# Stepwise swaps in a minibinder against a bacterial thioredoxin domain-containing protein

The target is a bacterial thioredoxin domain-containing protein.

Target sequence: MRTPTALSLLLLGLSPLTWACKSEPPPAYVRLQGTAPTVADAPPSRALLIVFWASWCPPCRQETPQLVALAQAPPEDLQVVVFSHDETPQAVESFFKGPPPAPLHLRLDVDKRAGDAFGVDQLPVSVLLVDGRQVARFSGPREWDAGAMRRLLERLIREPPPSAPRPLD

Starting minibinder: GIIIAIKLKIALKKYKKKLEKFEKEGKNNKGDKDELKELQYLLDVLLQRIQSYDQYNYPELKELKKEAKKVIKEVEKLIAA

Folding the sequences together gives this model.
Amino acid sequence: MRTPTALSLLLLGLSPLTWACKSEPPPAYVRLQGTAPTVADAPPSRALLIVFWASWCPPCRQETPQLVALAQAPPEDLQVVVFSHDETPQAVESFFKGPPPAPLHLRLDVDKRAGDAFGVDQLPVSVLLVDGRQVARFSGPREWDAGAMRRLLERLIREPPPSAPRPLD
Amino acid sequence: GIIIAIKLKIALKKYKKKLEKFEKEGKNNKGDKDELKELQYLLDVLLQRIQSYDQYNYPELKELKKEAKKVIKEVEKLIAA
Repeated sequence: MRTPTALSLLLLGLSPLTWACKSEPPPAYVRLQGTAPTVADAPPSRALLIVFWASWCPPCRQETPQLVALAQAPPEDLQVVVFSHDETPQAVESFFKGPPPAPLHLRLDVDKRAGDAFGVDQLPVSVLLVDGRQVARFSGPREWDAGAMRRLLERLIREPPPSAPRPLD
Repeated sequence: GIIIAIKLKIALKKYKKKLEKFEKEGKNNKGDKDELKELQYLLDVLLQRIQSYDQYNYPELKELKKEAKKVIKEVEKLIAA
């Protein structure tokens, strides 16, 4: 069933094809709050930096040391959560030469359903949620431990901008 | 619409003033480059906020988007220098 999402025909609301073409639910650790995705079972924190990453992805590898440094000593109220698009935990463990550092709170996104919920089409992508709302998106690698980035994160957490409407609202 | 555009325009004006101050003072030390990088990040977040309204085709935000992109390019040139 390859009916496009939002096929501009309102017939989807009037036909059993909507029923038959319903997409898979997001994984249990992704929730919709209104029309925005959030992460259930994340570490308790007012702010989450959600990182979509893979060990085979060269720019992901490039940012990893600084991401680890940020996660090990995060700004107040911030936790990091990594969704890996590796196919196996062994691929992740091979890269880290052991278990991934605990502060990354890393989990596999094998079917890429978390990535899809957050609109991720390339790696790396990072999303900052504050109080359950997306306040920033970072496409490509970042210097996560640099002073400018740490101050940006602190500012966005302290004074988050108003919620932006989602495209589907 | 119009209230969001006003808030976003005020933010852009604030960042433009910070850029002008940096250019006038001409400081070239580690602290200045770090502040300029932070300004780049703030402008990127602002552009994302403006772009989140693209589906509504607000003319005032279309113009603001063009202005934000120009300021971002100015900051990028200073960082690369």

Every structure and binding outcome described here is computed rather than measured.

## Step 1: L42Y

Binder Leu42, on helix 2, rests against target Leu152 and Arg155. Swapping it for tyrosine is predicted to be severely damaging. No reliable pose emerges, so a poor fit of the larger ring is only a guess. The starting design remains the running best.

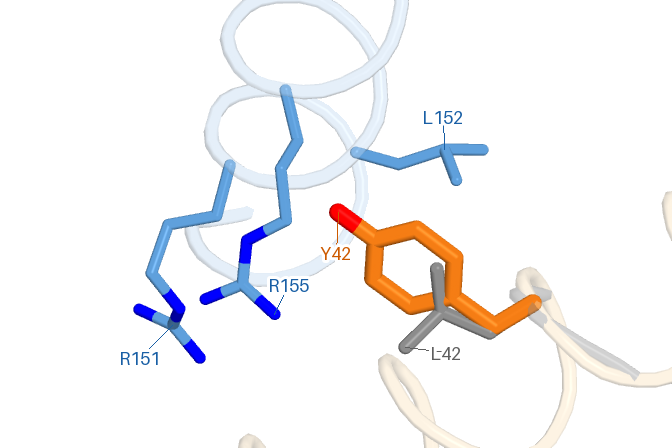
L42Y beside target Arg151, Leu152 and Arg155, with the old side chain gray, the new one orange and target residues blue. Each close-up shows one of several predicted models, with close polar atoms joined by dashes; some don't hold up in repeat predictions, and the text doesn't count them.

## Step 2: D34E + Y41L + R49Q + E67Q

On binder helix 2, Asp34 hydrogen-bonds to the backbone of target Ala148 and forms a salt bridge with Arg151. Binder Tyr41 covers target Ala148, Met149 and Leu152, while binder Arg49 touches target Pro161 and bonds to the Pro162 backbone. Glu67, on binder helix 3, has no steady contact.

The variant is expected to be a stronger binder and becomes the running best. Glu34 and Leu41 keep their predecessors' contacts, Gln49 retains only Pro161, and Gln67 stays free. Binder Tyr53 gains a bond to the target Ser163 backbone. Leucine may suit the nonpolar patch, but no swap can be credited alone.

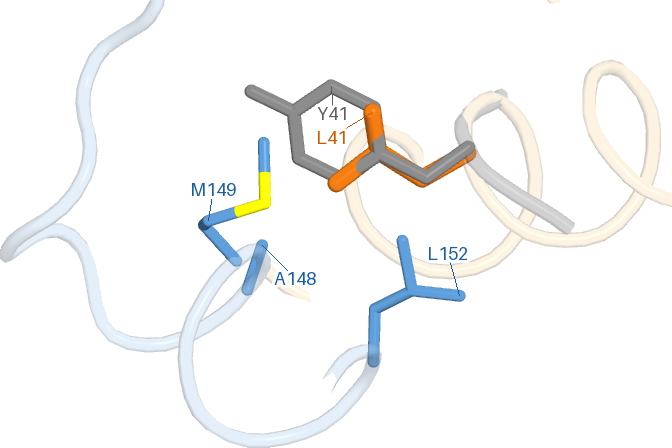
Y41L beside target Ala148, Met149 and Leu152.

## Step 3: L42Y + E63K

Binder Leu42 lies against target Leu152 and Arg155, whereas Glu63, on binder helix 3, has no regular partner. Together the swaps are predicted to be damaging, and neither is kept. Tyr42 touches only Leu152, although binder Leu8 and Val45 reach target Pro162 and Ala136, respectively. The ring may sit poorly in this pose.

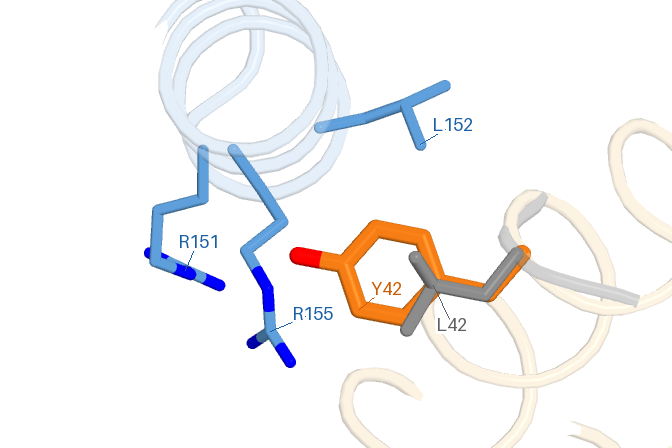
L42Y with target Arg151, Leu152 and Arg155.

## Step 4: K7P + E34N + L41A + L42A

Lys7, on binder helix 1, makes no steady contact. Binder Glu34 bonds to target Ala148 and Arg151, and the two leucines together cover target Ala148, Met149, Leu152 and Arg155.

A far weaker binder is expected, and the variant is discarded. It cannot be placed with confidence. Alanines remove nonpolar surface, asparagine removes a charge and proline tends to break helices, so several causes are plausible.

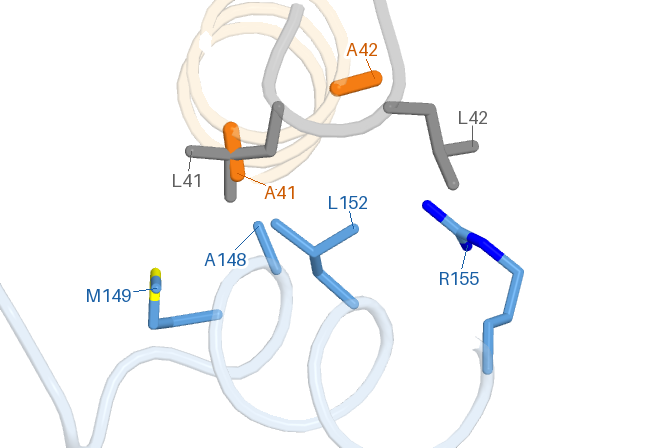
L41A + L42A beside target Ala148, Met149, Leu152 and Arg155.

## Step 5: N57S + E63K

Neither Asn57, in a binder loop, nor Glu63, on binder helix 3, touches the target consistently. The pair of swaps is predicted to be advantageous and is carried forward.

The pose shifts, and Lys63 meets target Pro162. Binder Val45 reaches target Ala136, and binder Gln49 bonds to the target Val135 backbone. Binder Glu34 trades its bond to target Ala148 for contact with Gly147, and binder Lys14 no longer sits near the like charge of target Arg155. The benefit may come from this broad reseating.

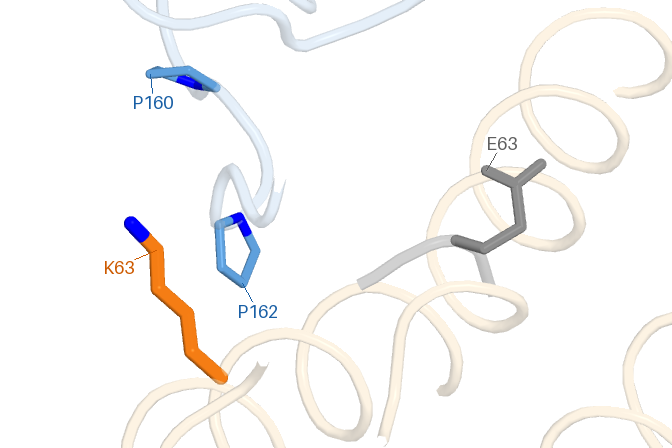
E63K near target Pro160 and Pro162, with the old binder laid onto the new pose.

## Step 6: L42Y

Binder Leu42, the neighbour of target Leu152 and Arg155, again becomes tyrosine. The result is expected to be a stronger binder and takes over as the running best.

Tyr42 spans target Leu152, Arg155 and Leu156, and binder Gln49 moves its hydrogen bond from target Val135 to Pro162. The shifted pose probably accommodates a ring that earlier backgrounds do not. This design differs from the step 3 variant only by N57S, so Ser57 matters here, though no direct contact explains why.

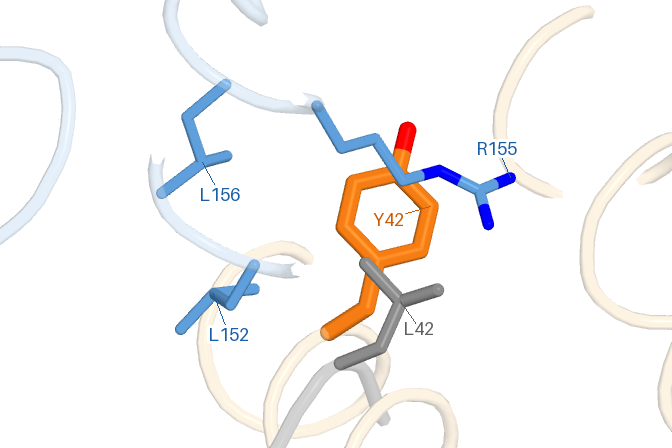
L42Y beside target Leu152, Arg155 and Leu156.

## Step 7: Y15L + L41Y + S52N + L78K

Binder Leu41 covers target Ala148, Met149 and Leu152, and binder Ser52 grazes target Ala164. Tyr15 and Leu78, on binder helices 1 and 3, lack steady target contacts.

The combination is predicted to be damaging and is dropped. Tyr41 and Asn52 keep the same partners, but binder Glu34 and Glu38 lose their packing against target Gly147 and Ala148, respectively. The ring may nudge helix 2, or the outlying swaps may disturb the fold.

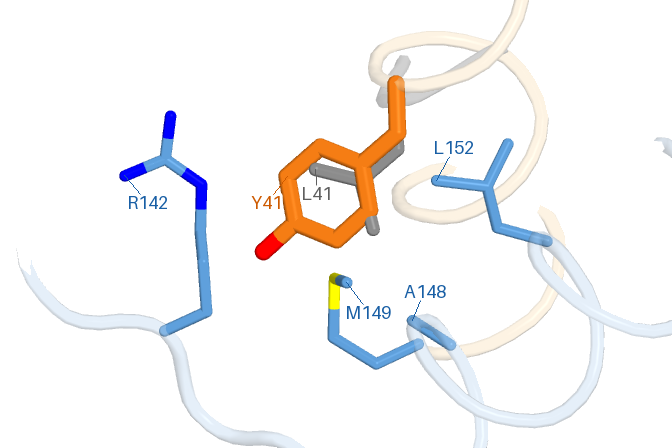
L41Y with target Arg142, Ala148, Met149 and Leu152.

## Step 8: E38D + Q48K + Q49F + L64I

Binder Glu38 forms salt bridges with target Arg151 and Arg155. Binder Gln48 and Gln49 bond to the backbones of target Arg137 and Pro162, respectively, and binder Leu64 also touches that proline.

These swaps are predicted to be heavily damaging, so the running best stands. No dependable pose results. Possibly aspartate falls short of the arginines, lysine meets repulsion, or phenylalanine's inability to replace the hydrogen bond is costly.

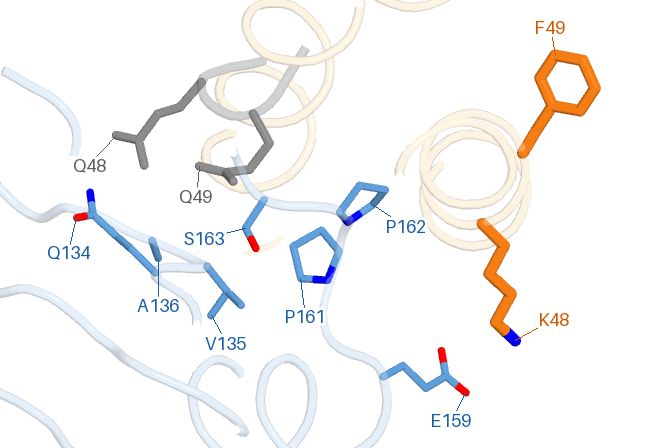
Q49F + Q48K laid onto the earlier design's pose, near target Val135, Ala136, Pro161 and Pro162.

## Step 9: E34D + L41Y + Y42L + Q67E

Four binder positions revert to their starting residues. Glu34, Leu41 and Tyr42 line the target's helical stretch from Gly147 to Leu156. Binder Gln67 now bonds to the backbones of target Glu159 and Pro160 and touches Pro161.

The variant is expected to be a much weaker binder and is set aside. In a shifted pose, Asp34 bonds to target Ala148 and Arg151, and Tyr41 keeps its patch. However, Leu42 misses target Leu156 and Glu67 disengages, perhaps repelled by target Glu159. Either loss could contribute.

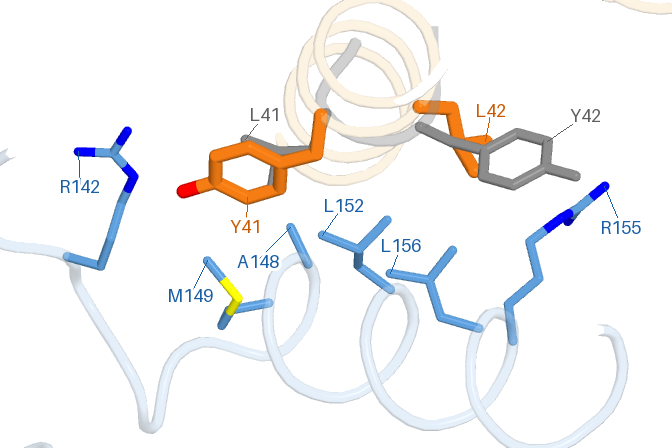
L41Y + Y42L beside target Ala148, Met149, Leu152, Arg155 and Leu156.

## Step 10: E34I + Y42E + Q49L + E74Y

Binder Glu34 touches target Gly147, Ala148 and Arg151, and binder Tyr42 covers target Leu152, Arg155 and Leu156. Binder Gln49 meets target Val135, Pro161 and Pro162, while binder Glu74 pairs with target Arg155.

Severe damage is predicted, and nothing is retained. The binder's placement is uncertain, but putting a charge against leucines while giving up a hydrogen bond and a salt bridge is a plausible cause.

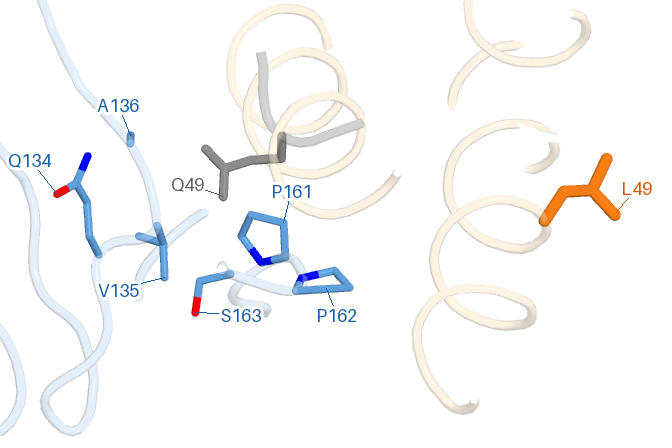
Q49L laid onto the earlier design's pose, near target Val135, Pro161 and Pro162.

## Step 11: E35D + Y42I

Binder Glu35 only brushes target Arg151, while binder Tyr42 lies across target Leu152, Arg155 and Leu156. A much weaker binder is expected, leaving the running best unchanged.

Asp35 gains a salt bridge with Arg151, but Ile42 misses Leu156. The pose moves, bringing binder Lys14 and Lys18 near target Arg155. As in step 9, a smaller side chain at position 42 may lack the necessary reach.

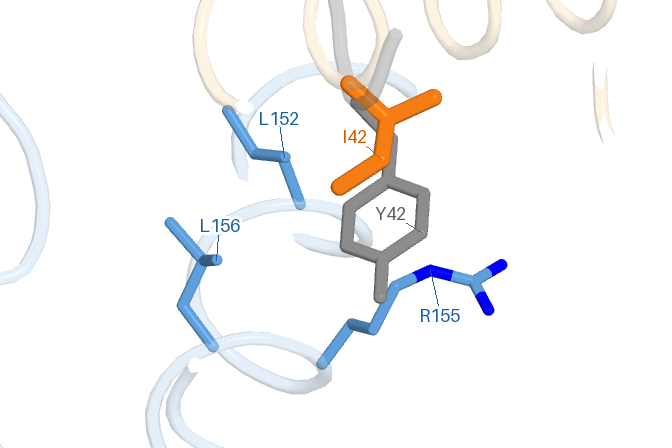
Y42I beside target Leu152, Arg155 and Leu156.

## Step 12: E34D + Y56H + L64H + E74D

Binder Glu34 sits against target Gly147, Ala148 and Arg151. Binder Tyr56 and Leu64 both touch target Pro162, with the tyrosine also bonding to its backbone, and binder Glu74 pairs with target Arg155.

This set is predicted to be strongly damaging and is not kept. Asp34 forms a salt bridge with Arg151 in an altered pose, but His56, His64 and Asp74 all disengage. Binder Glu38 also loses its bridge to Arg155. A looser hold on Pro162 and Arg155 is the likely cost.

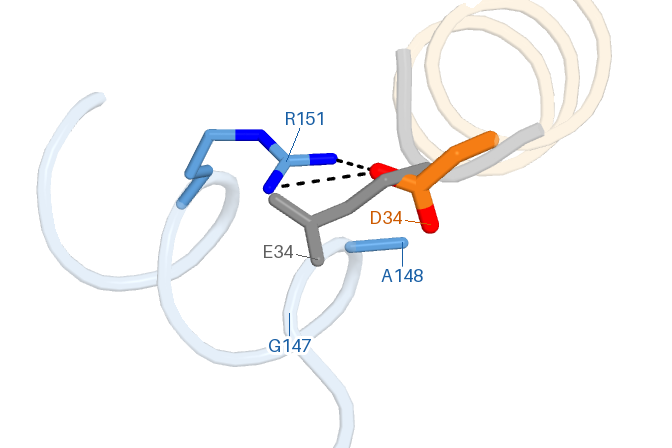
E34D beside target Gly147, Ala148 and Arg151.

## Step 13: V45I + K70N

Binder Val45 nestles against target Ala136 and Leu156, and binder Lys70 forms a salt bridge with target Glu159. The swaps are expected to give a far weaker binder and are rejected.

Ile45 adds target Phe138 and Leu152 to its partners, yet the pose shifts, Asn70 has no steady contact, and binder Glu38 loses its bridge to target Arg155. The extra packing apparently does not make up for the lost charge pairs.

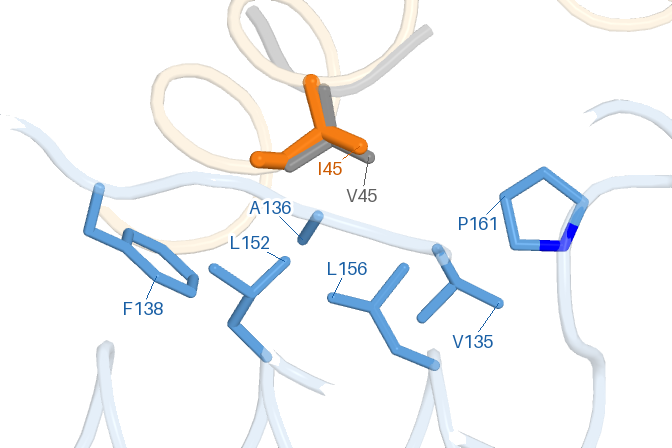
V45I among target Ala136, Phe138, Leu152 and Leu156.

## Step 14: Q48R + K63R + L64V + Q67F

Binder Gln48 bonds to the target Arg137 backbone, while binder Lys63, Leu64 and Gln67 hold the target loop from Glu159 to Pro162. Replacing all four is predicted to be highly damaging, and the running best stays.

The binder shifts, Arg48 sits near the like charge of target Arg142, and none of the new helix 3 residues keeps a steady contact. Repulsion and release of the loop may both contribute.

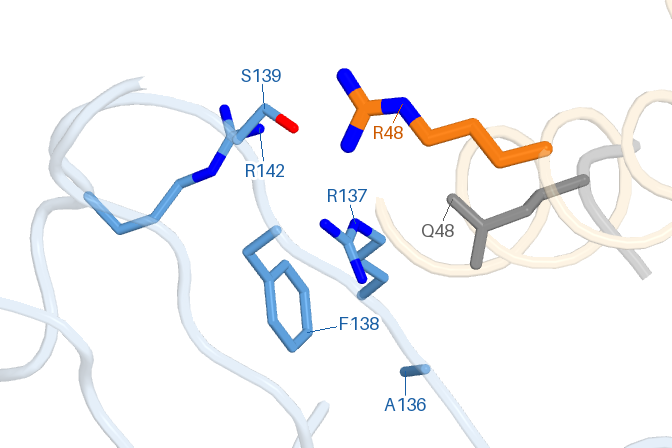
Q48R near target Arg137, Phe138, Ser139 and Arg142.

## Step 15: E38R + L41M + V45T + L64F

Binder Glu38 pairs with target Arg151 and Arg155, and binder Leu41 covers the patch around target Met149. Binder Val45 touches target Ala136 and Leu156, and binder Leu64 touches target Pro162.

The variant is expected to be a weaker binder and is not adopted. Met41 and Thr45 keep the same partners, and Phe64 adds target Pro161, although binder Lys63 slips off Pro162. Arg38 forfeits the salt bridges and lies near Arg155, making charge reversal a likely but unisolated cause.

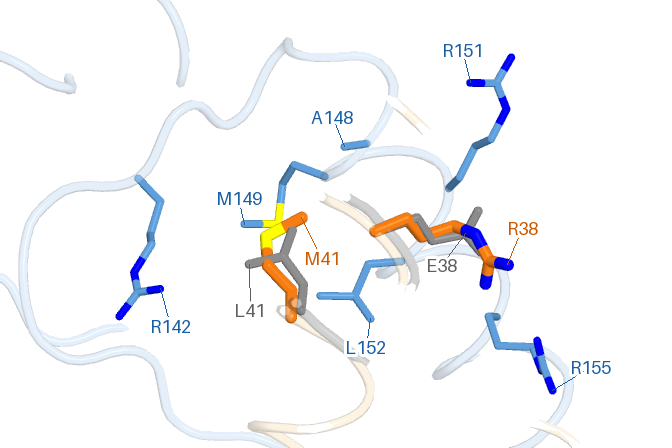
E38R + L41M beside target Ala148, Met149, Arg151, Leu152 and Arg155.

## The overall best design

The best design comes from step 6 and carries D34E + Y41L + L42Y + R49Q + N57S + E63K + E67Q. It is expected to be a far stronger binder than the start, and its interface is modelled with confidence.

Final sequence: GIIIAIKLKIALKKYKKKLEKFEKEGKNNKGDKEELKELQLYLDVLLQQIQSYDQYSYPELKKLKKQAKKVIKEVEKLIAA

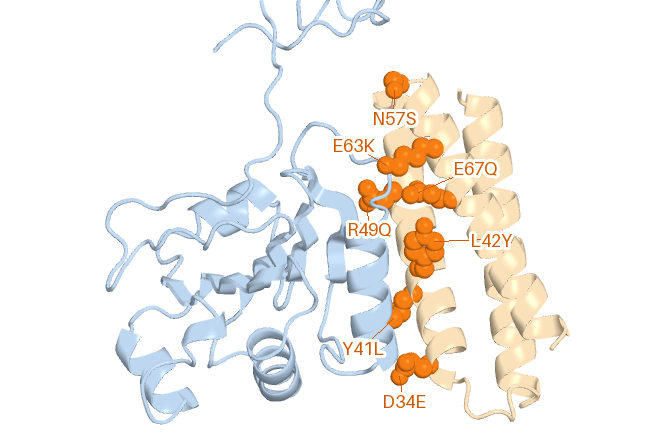
The final complex, with the target pale blue, the binder pale orange and side chains that differ from the start as orange spheres.

## What the target wants from a binder

The predictions favor a largely nonpolar centre on binder helix 2. Leu41 covers target Ala148, Met149 and Leu152, and a compact Val45 meets target Ala136 and Leu156. Tyr42 reaches across target Leu152, Arg155 and Leu156, but is favored only in the background containing binder Ser57 and Lys63.

Around this centre, they favor complementary charges: binder Glu38 facing target Arg151 and Arg155, binder Glu74 also facing Arg155, and binder Lys70 facing target Glu159. Glutamines at binder positions 48, 49 and 67 supply hydrogen bonds to the target backbone, while binder Tyr56, Lys63 and Leu64 gather around target Pro162.

The predictions disfavor positive charge at binder positions 38 and 48, alanines in the centre, smaller or acidic replacements for Tyr42, and swaps that release the target's proline-rich loop. Most of these preferences rest on combined swaps, so they apply more securely to groups of residues than to any single position.